Side-chain changes in a nanobody modelled against a clostridial Hpt domain

A phenylalanine, set on a helix close to two leucines, was the most distinctive residue of the site examined on the target, an Hpt domain-containing protein from Clostridia. All structures and verdicts on binding here came from computation, not from experiment.

Target sequence: MSKNKVYIDPDLEFLIPQFLENREEDIQRLKKLLQESEFDQIIIIGHSLKGSGGGYGFDYLTEIGSKIEKNAEAKNKEEIKNLISELKNYLDNIEIIYEDQ

Starting nanobody sequence: EVQLVESGGGLVQPGGSLTLSCAASGSKVSDHQSAWYRQAPGKKRELVAGIFPNGSTVYADSVKGRFTISRDNAKNSVYLQMNSLRAEDTAVYYCAVIIKESRLKLHWGQGTLVTVSS

Backbone model:
Amino acid sequence: MSKNKVYIDPDLEFLIPQFLENREEDIQRLKKLLQESEFDQIIIIGHSLKGSGGGYGFDYLTEIGSKIEKNAEAKNKEEIKNLISELKNYLDNIEIIYEDQ
Amino acid sequence: EVQLVESGGGLVQPGGSLTLSCAASGSKVSDHQSAWYRQAPGKKRELVAGIFPNGSTVYADSVKGRFTISRDNAKNSVYLQMNSLRAEDTAVYYCAVIIKESRLKLHWGQGTLVTVSS
């Protein structure tokens, strides 16, 4: 089984549980907004995921955030639904490794 | 260039209170994660409290219920309200702002000394 390894500065370790909880909140918000067809707000969340993911070293969040942003611009509801599921699966399967950069 | 200036440290009796302030320039605290860390003599630096751009907070177990981190975006400042101080809270307290470069990087202030002694 392949794990999604993420390498993070040990000084940030204490912040990671809350960072990840904020991402779970993002998933719940995305689900609700998609049900309501609020694509402009989904674009904003996608953009935020893209920006914050890369900073912590969660490079796949950057990829997923970009895809959510683009599909919300295109109002592609079914693909956004698939991407939300992908995001949840990613967060559930992360292995975090703390090392000095 | 990000600059952080801590103030508010000093000598206080056990059970007392202090408010630490961190004035930031060169970056908006509203855009970044901010934190207070502390380092006691002979110990490793540890996180005390953090605040995220969305307003969510984290606290070390040793300070929960006694310390409160807050942010004033108009003053570009971060605060740490410390209540019910104990001798083990004695440390140099550092403000940090966490800014994305290629990865997240902590930018540190110079520190302010808090001494809790009777």

Residues were numbered sequentially along each chain, not by an antibody scheme. Each step changed the running best, initially the starting nanobody, and was compared with it.

1. Asn54His in CDR2 was combined with Leu106Tyr in CDR3. The starting binder could not be placed reliably on the target, so none of its residues had assignable contacts. The pair ranked worse and was set aside. Its placement was also uncertain, leaving the result without a structural explanation.

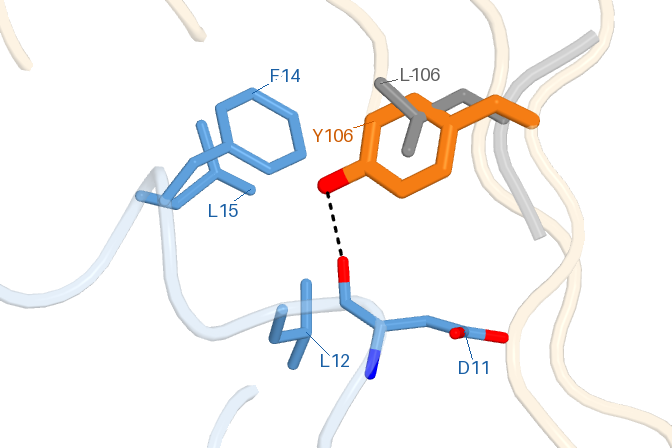
Leu106Tyr, with the old binder laid onto the new pose, showing the old side chain in gray, the new in orange and target Asp11, Leu12, Phe14 and Leu15 in blue. The close-ups each come from a single predicted structure, whose polar contacts are dashed; some don't hold up in repeat predictions, and the text doesn't count them.

2. Asn54Asp put a negative charge in CDR2, while Ile98Met replaced a branched CDR3 side chain with a more flexible one. Together they were predicted to be deleterious. No dependable binding mode emerged, and neither change could be singled out.

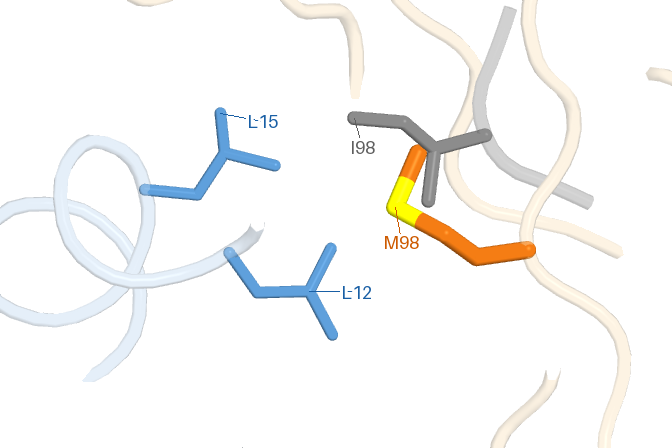
Ile98Met, shown with target Leu12 and Leu15.

3. Tyr59Glu in CDR2 and Arg103Tyr in CDR3 added an acid and removed a base. This variant ranked worse than the start, and its position remained unresolved. A more negative binder may have suited the acidic target poorly, though no contacts supported that inference.

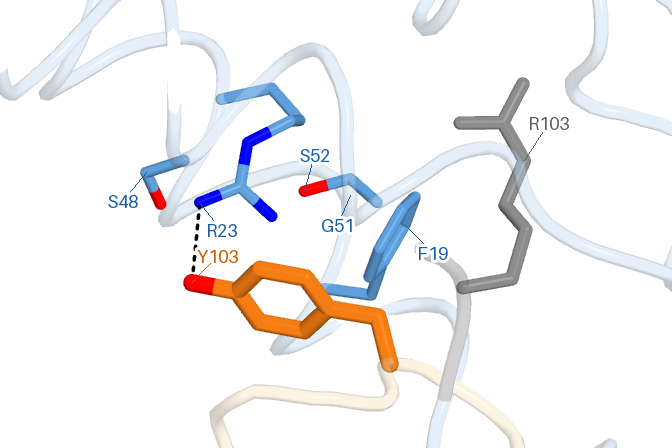
Arg103Tyr with target Phe19, Arg23 and Ser52, the old binder overlaid on the new pose.

4. Asn54His was tried with Ile98Trp, placing an aromatic ring in each of CDR2 and CDR3. The combination was predicted to be deleterious. Without a trustworthy model of the complex, it was unclear whether the bulk of the tryptophan was responsible.

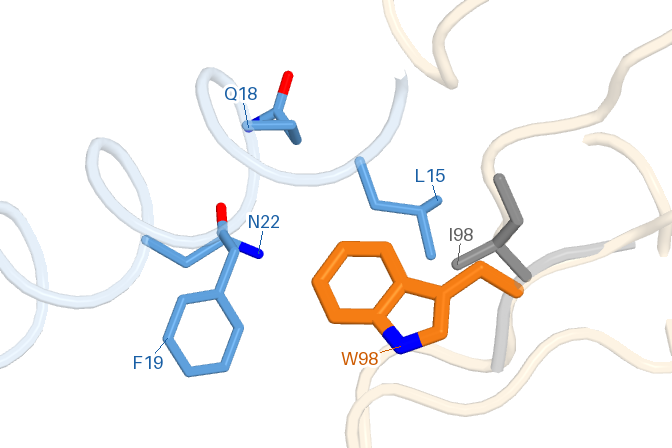
Ile98Trp with target Leu15, Gln18, Phe19 and Asn22, the old binder overlaid on the new pose.

5. Phe52Leu reduced a hydrophobic side chain in CDR2, and Leu106Pro constrained the CDR3 backbone. The design ranked worse, again with no settled orientation on the target. This step alone could not divide the cost between the two changes.

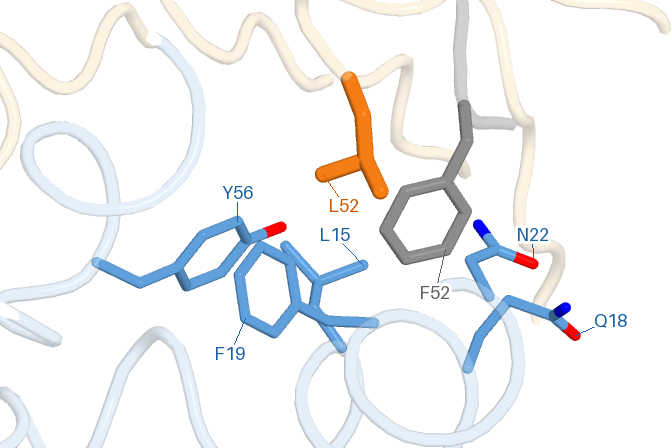
Phe52Leu, shown with target Leu15, Gln18, Phe19, Asn22 and Tyr56.

6. Gly50Ile and Thr57Tyr enlarged two CDR2 residues. Their joint effect was predicted to be neutral, so the start remained the running best. Binder Ile50 lay against target Phe14, whereas Tyr57 found no consistent partner. A plausible hydrophobic contact had thus appeared without lifting the ranking.

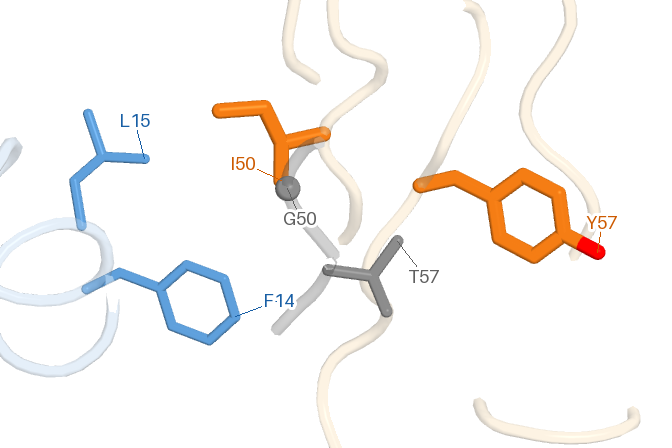
Gly50Ile and Thr57Tyr, shown with target Phe14 and Leu15.

7. Ser56His in CDR2 accompanied Ile98Tyr in CDR3. The variant ranked worse and gave no interpretable interface. All three replacements of binder Ile98 had now fared poorly, which suggested a preference for a compact, branched residue, although each had come with a second change.

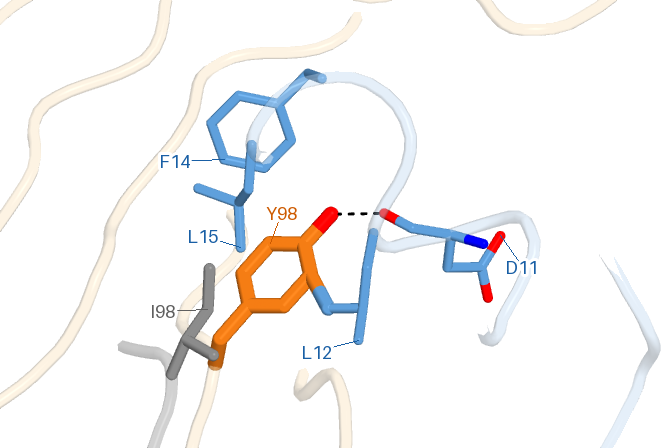
Ile98Tyr, shown with target Asp11, Leu12, Phe14 and Leu15.

8. Lys100Leu and Ser102Gly removed a charge and a hydroxyl group from CDR3. They were predicted to be beneficial, and both were carried into a new running best. In the resulting complex, Leu100 rested on target Gly54, while binder Gly102 made no lasting contact. Glycine leaves a helix backbone exposed, and leucine may have covered that flat surface better than a charged lysine. Added loop flexibility from binder Gly102 could equally have contributed.

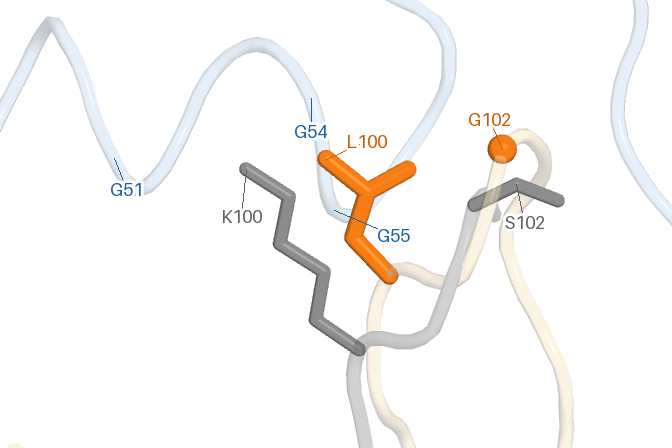
Lys100Leu and Ser102Gly, shown with target Gly51, Gly54 and Gly55.

9. Arg103Gly and Leu104Ile altered adjacent CDR3 residues. The arginine had only grazed target Gln101, while the leucine had lain against target Leu12 and Gly55. The pair ranked worse than the running best, and the binder lost its defined position. Branching nearer the backbone may have spoiled the fit at position 104, or a second consecutive glycine may have loosened the loop too much.

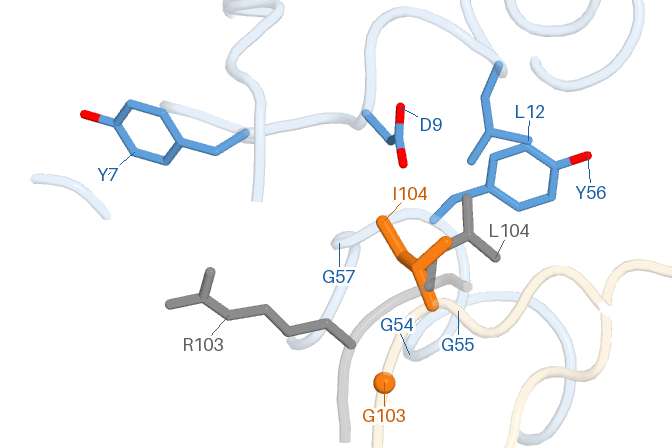
Leu104Ile and Arg103Gly, shown with target Leu12, Gly54, Gly55 and Tyr56.

10. Arg103Ser was paired with Leu106Tyr, replacing the arginine near target Gln101 and a leucine that had contacted target Asp11 and Leu12. This step was predicted to be strongly deleterious. No reliable complex remained, but one possibility was that tyrosine was too large for the space the leucine had occupied. Loss of the arginine may also have mattered.

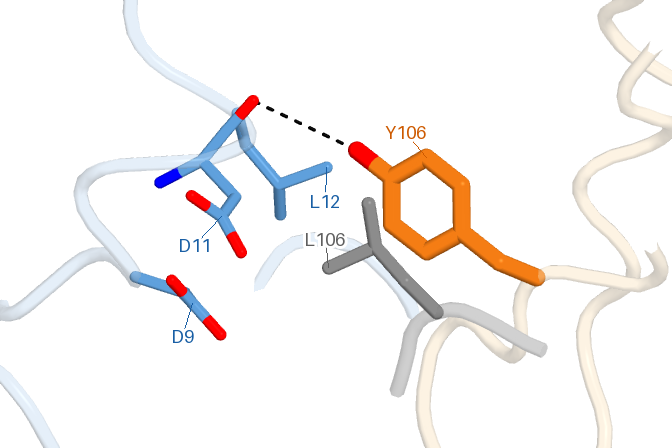
Leu106Tyr, shown with target Asp9, Asp11 and Leu12.

11. Leu106Pro was made alone, at the same contact with target Asp11 and Leu12. It ranked worse, and the binding mode became uncertain. Proline has less reach than leucine and lacks a backbone amide hydrogen, so it probably gave up packing or distorted the end of CDR3.

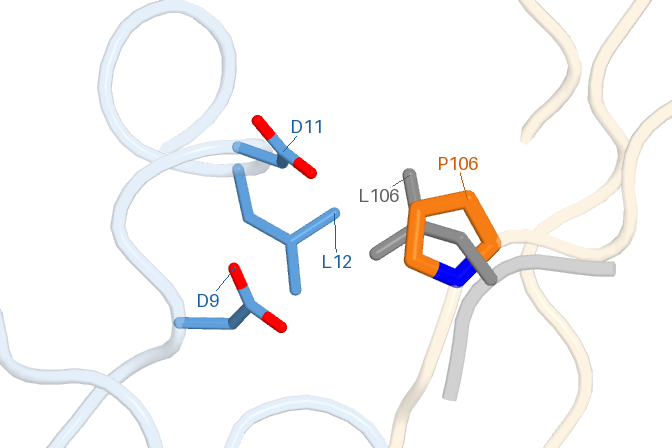
Leu106Pro, shown with target Asp9, Asp11 and Leu12.

12. Arg103Phe exchanged the arginine that brushed target Gln101 for an aromatic residue. The single change was predicted to be deleterious and left the binder without a clear placement. So marginal a contact did not explain the result, although a positive charge may have been useful near an acidic target.

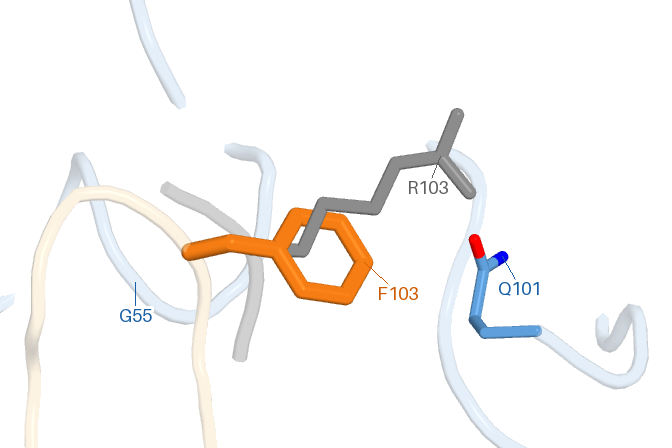
Arg103Phe, shown with target Gly55 and Gln101.

13. Phe52Leu was made alone, at a CDR2 position where the ring had pressed against target Leu15, Gln18 and Phe19. The variant ranked far better and became the running best. Leu52 kept the contacts with target Leu15 and Gln18, but not Phe19, and the binder shifted. Its Ala35 and Ile98 now met target Phe14, and its Leu104 formed a hydrogen bond with target Gly55, backbone to backbone. In exchange, binder Leu47 left target Leu15, binder Ser56 left target Gln18, and binder Asn54 lost a hydrogen bond to target Asn22. The smaller side chain apparently let the whole interface settle more favorably. In step 5, any such benefit may have been masked by Leu106Pro or by the earlier CDR3 sequence.

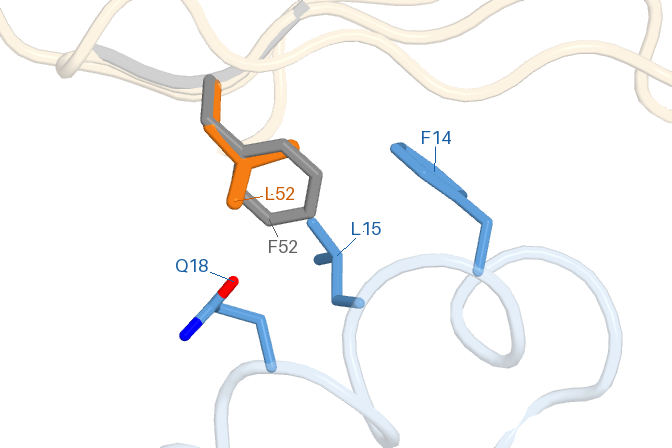
Phe52Leu with target Phe14, Leu15 and Gln18, the old binder overlaid on the new pose.

14. Leu100Met lengthened the CDR3 side chain that by then sat on target Gly55. The ranking was essentially unchanged, and leucine was retained. Methionine reached target Tyr56 as well as Gly55, which suggested that either nonpolar residue could cover this surface and that the extra reach added little.

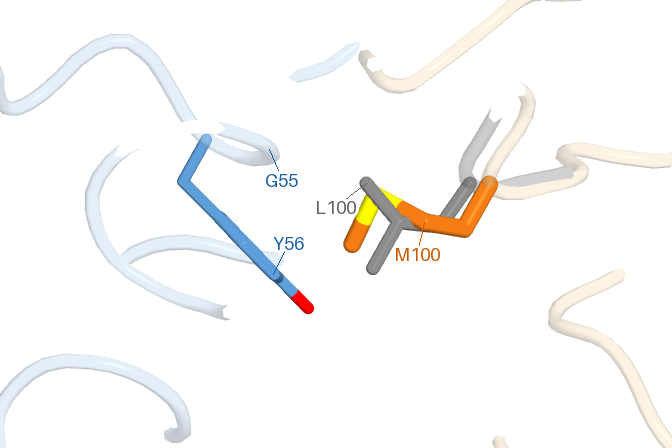
Leu100Met, shown with target Gly55 and Tyr56.

15. Gln33Leu in CDR1 was combined with Leu106Lys. The glutamine had touched target Leu15 and hydrogen-bonded to target Tyr56, and the leucine had rested against target Asp11 and Leu12. The design ranked far worse and could no longer be positioned with confidence. Despite the nearby aspartate, a charged lysine was probably a poor partner for target Leu12, though the CDR1 change could not be excluded as a cause.

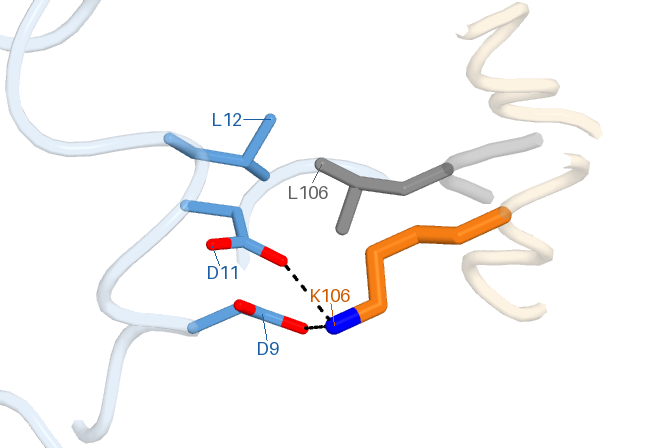
Leu106Lys, shown with target Asp9, Asp11 and Leu12.

16. Leu100Ser and Leu104Thr made two CDR3 residues smaller and polar. The first leucine had covered target Gly55, and the second had contacted target Leu12 and Tyr56 while bonding to the Gly55 backbone. The predicted effect was strongly deleterious. Ser100 held no stable contact, and binder Gln33 lost its hydrogen bond to target Tyr56. Thr104 preserved the leucine's contacts and even added a hydrogen bond to the backbone of target Gly55. That polar gain seemingly failed to repay the loss of nonpolar surface.

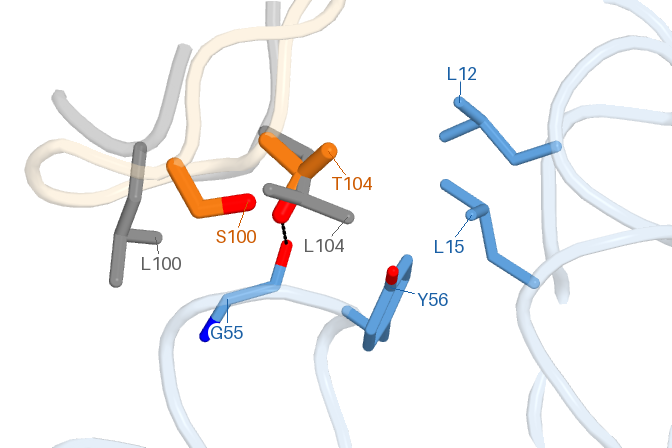
Leu104Thr and Leu100Ser, shown with target Leu12, Leu15, Gly55 and Tyr56.

17. Gln33Pro was paired with Gly102Thr. The glutamine had contacted target Leu15 and hydrogen-bonded to target Tyr56, whereas the glycine had only skimmed target Gly54 and Gly55. The pair was predicted to be beneficial and was carried forward. Pro33 stayed against target Leu15 but gave up the hydrogen bond, Thr102 remained peripheral, and binder Leu52 lost its contact with target Leu15. These contacts did not account for the gain. Both changes restrict backbone freedom and may have steadied the loops, but neither was tested alone.

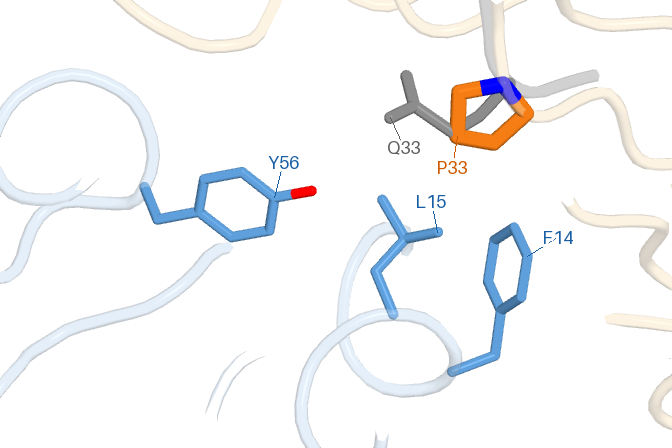
Gln33Pro, shown with target Phe14, Leu15 and Tyr56.

The design from step 17 was the best overall. It differed from the start by Gln33Pro, Phe52Leu, Lys100Leu and Ser102Thr, ranked far better, and had a confidently predicted interface.

Final nanobody sequence: EVQLVESGGGLVQPGGSLTLSCAASGSKVSDHPSAWYRQAPGKKRELVAGILPNGSTVYADSVKGRFTISRDNAKNSVYLQMNSLRAEDTAVYYCAVIILETRLKLHWGQGTLVTVSS

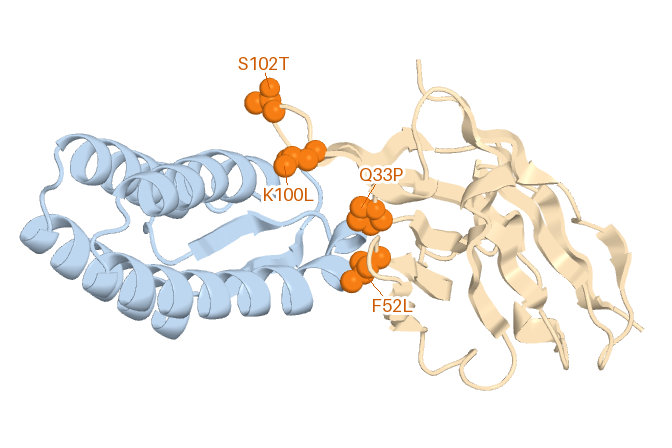
The whole final complex, with the target in pale blue, the binder in pale orange and the side chains that differ from the start as orange spheres.

Overall, the predictions favored a binder that covered target Leu12, Phe14, Leu15, Gly55 and Tyr56 with aliphatic side chains of moderate size. Binder Ile98 contacted the first three, supported by Ala35 and Leu47 on target Phe14 and by Pro33 on target Leu15. Three CDR3 leucines extended the cover: Leu100 on target Gly55, where methionine served about as well, Leu104 on target Leu12 and Tyr56, and Leu106 on target Asp11 and Leu12. At binder position 52, beside target Gln18, leucine in place of phenylalanine gave the clearest isolated gain.

Around this patch, the favored model paired the target's acids with arginines and its exposed backbone with hydrogen bonds. From the binder framework, Arg45 formed a salt bridge with target Asp11, Tyr37 bonded to that residue's backbone, and Trp108 lay against it, although none of these was varied. Binder Arg103 formed a salt bridge with target Asp59 and bonded to the backbone of target Gly54, while binder Leu104 kept its backbone bond to target Gly55. The predictions disfavored replacing binder Arg103 or putting proline at position 106. On the weaker evidence of paired changes, they also disfavored methionine or aromatic residues at binder position 98, tyrosine or lysine at 106, and small polar residues at 100 and 104.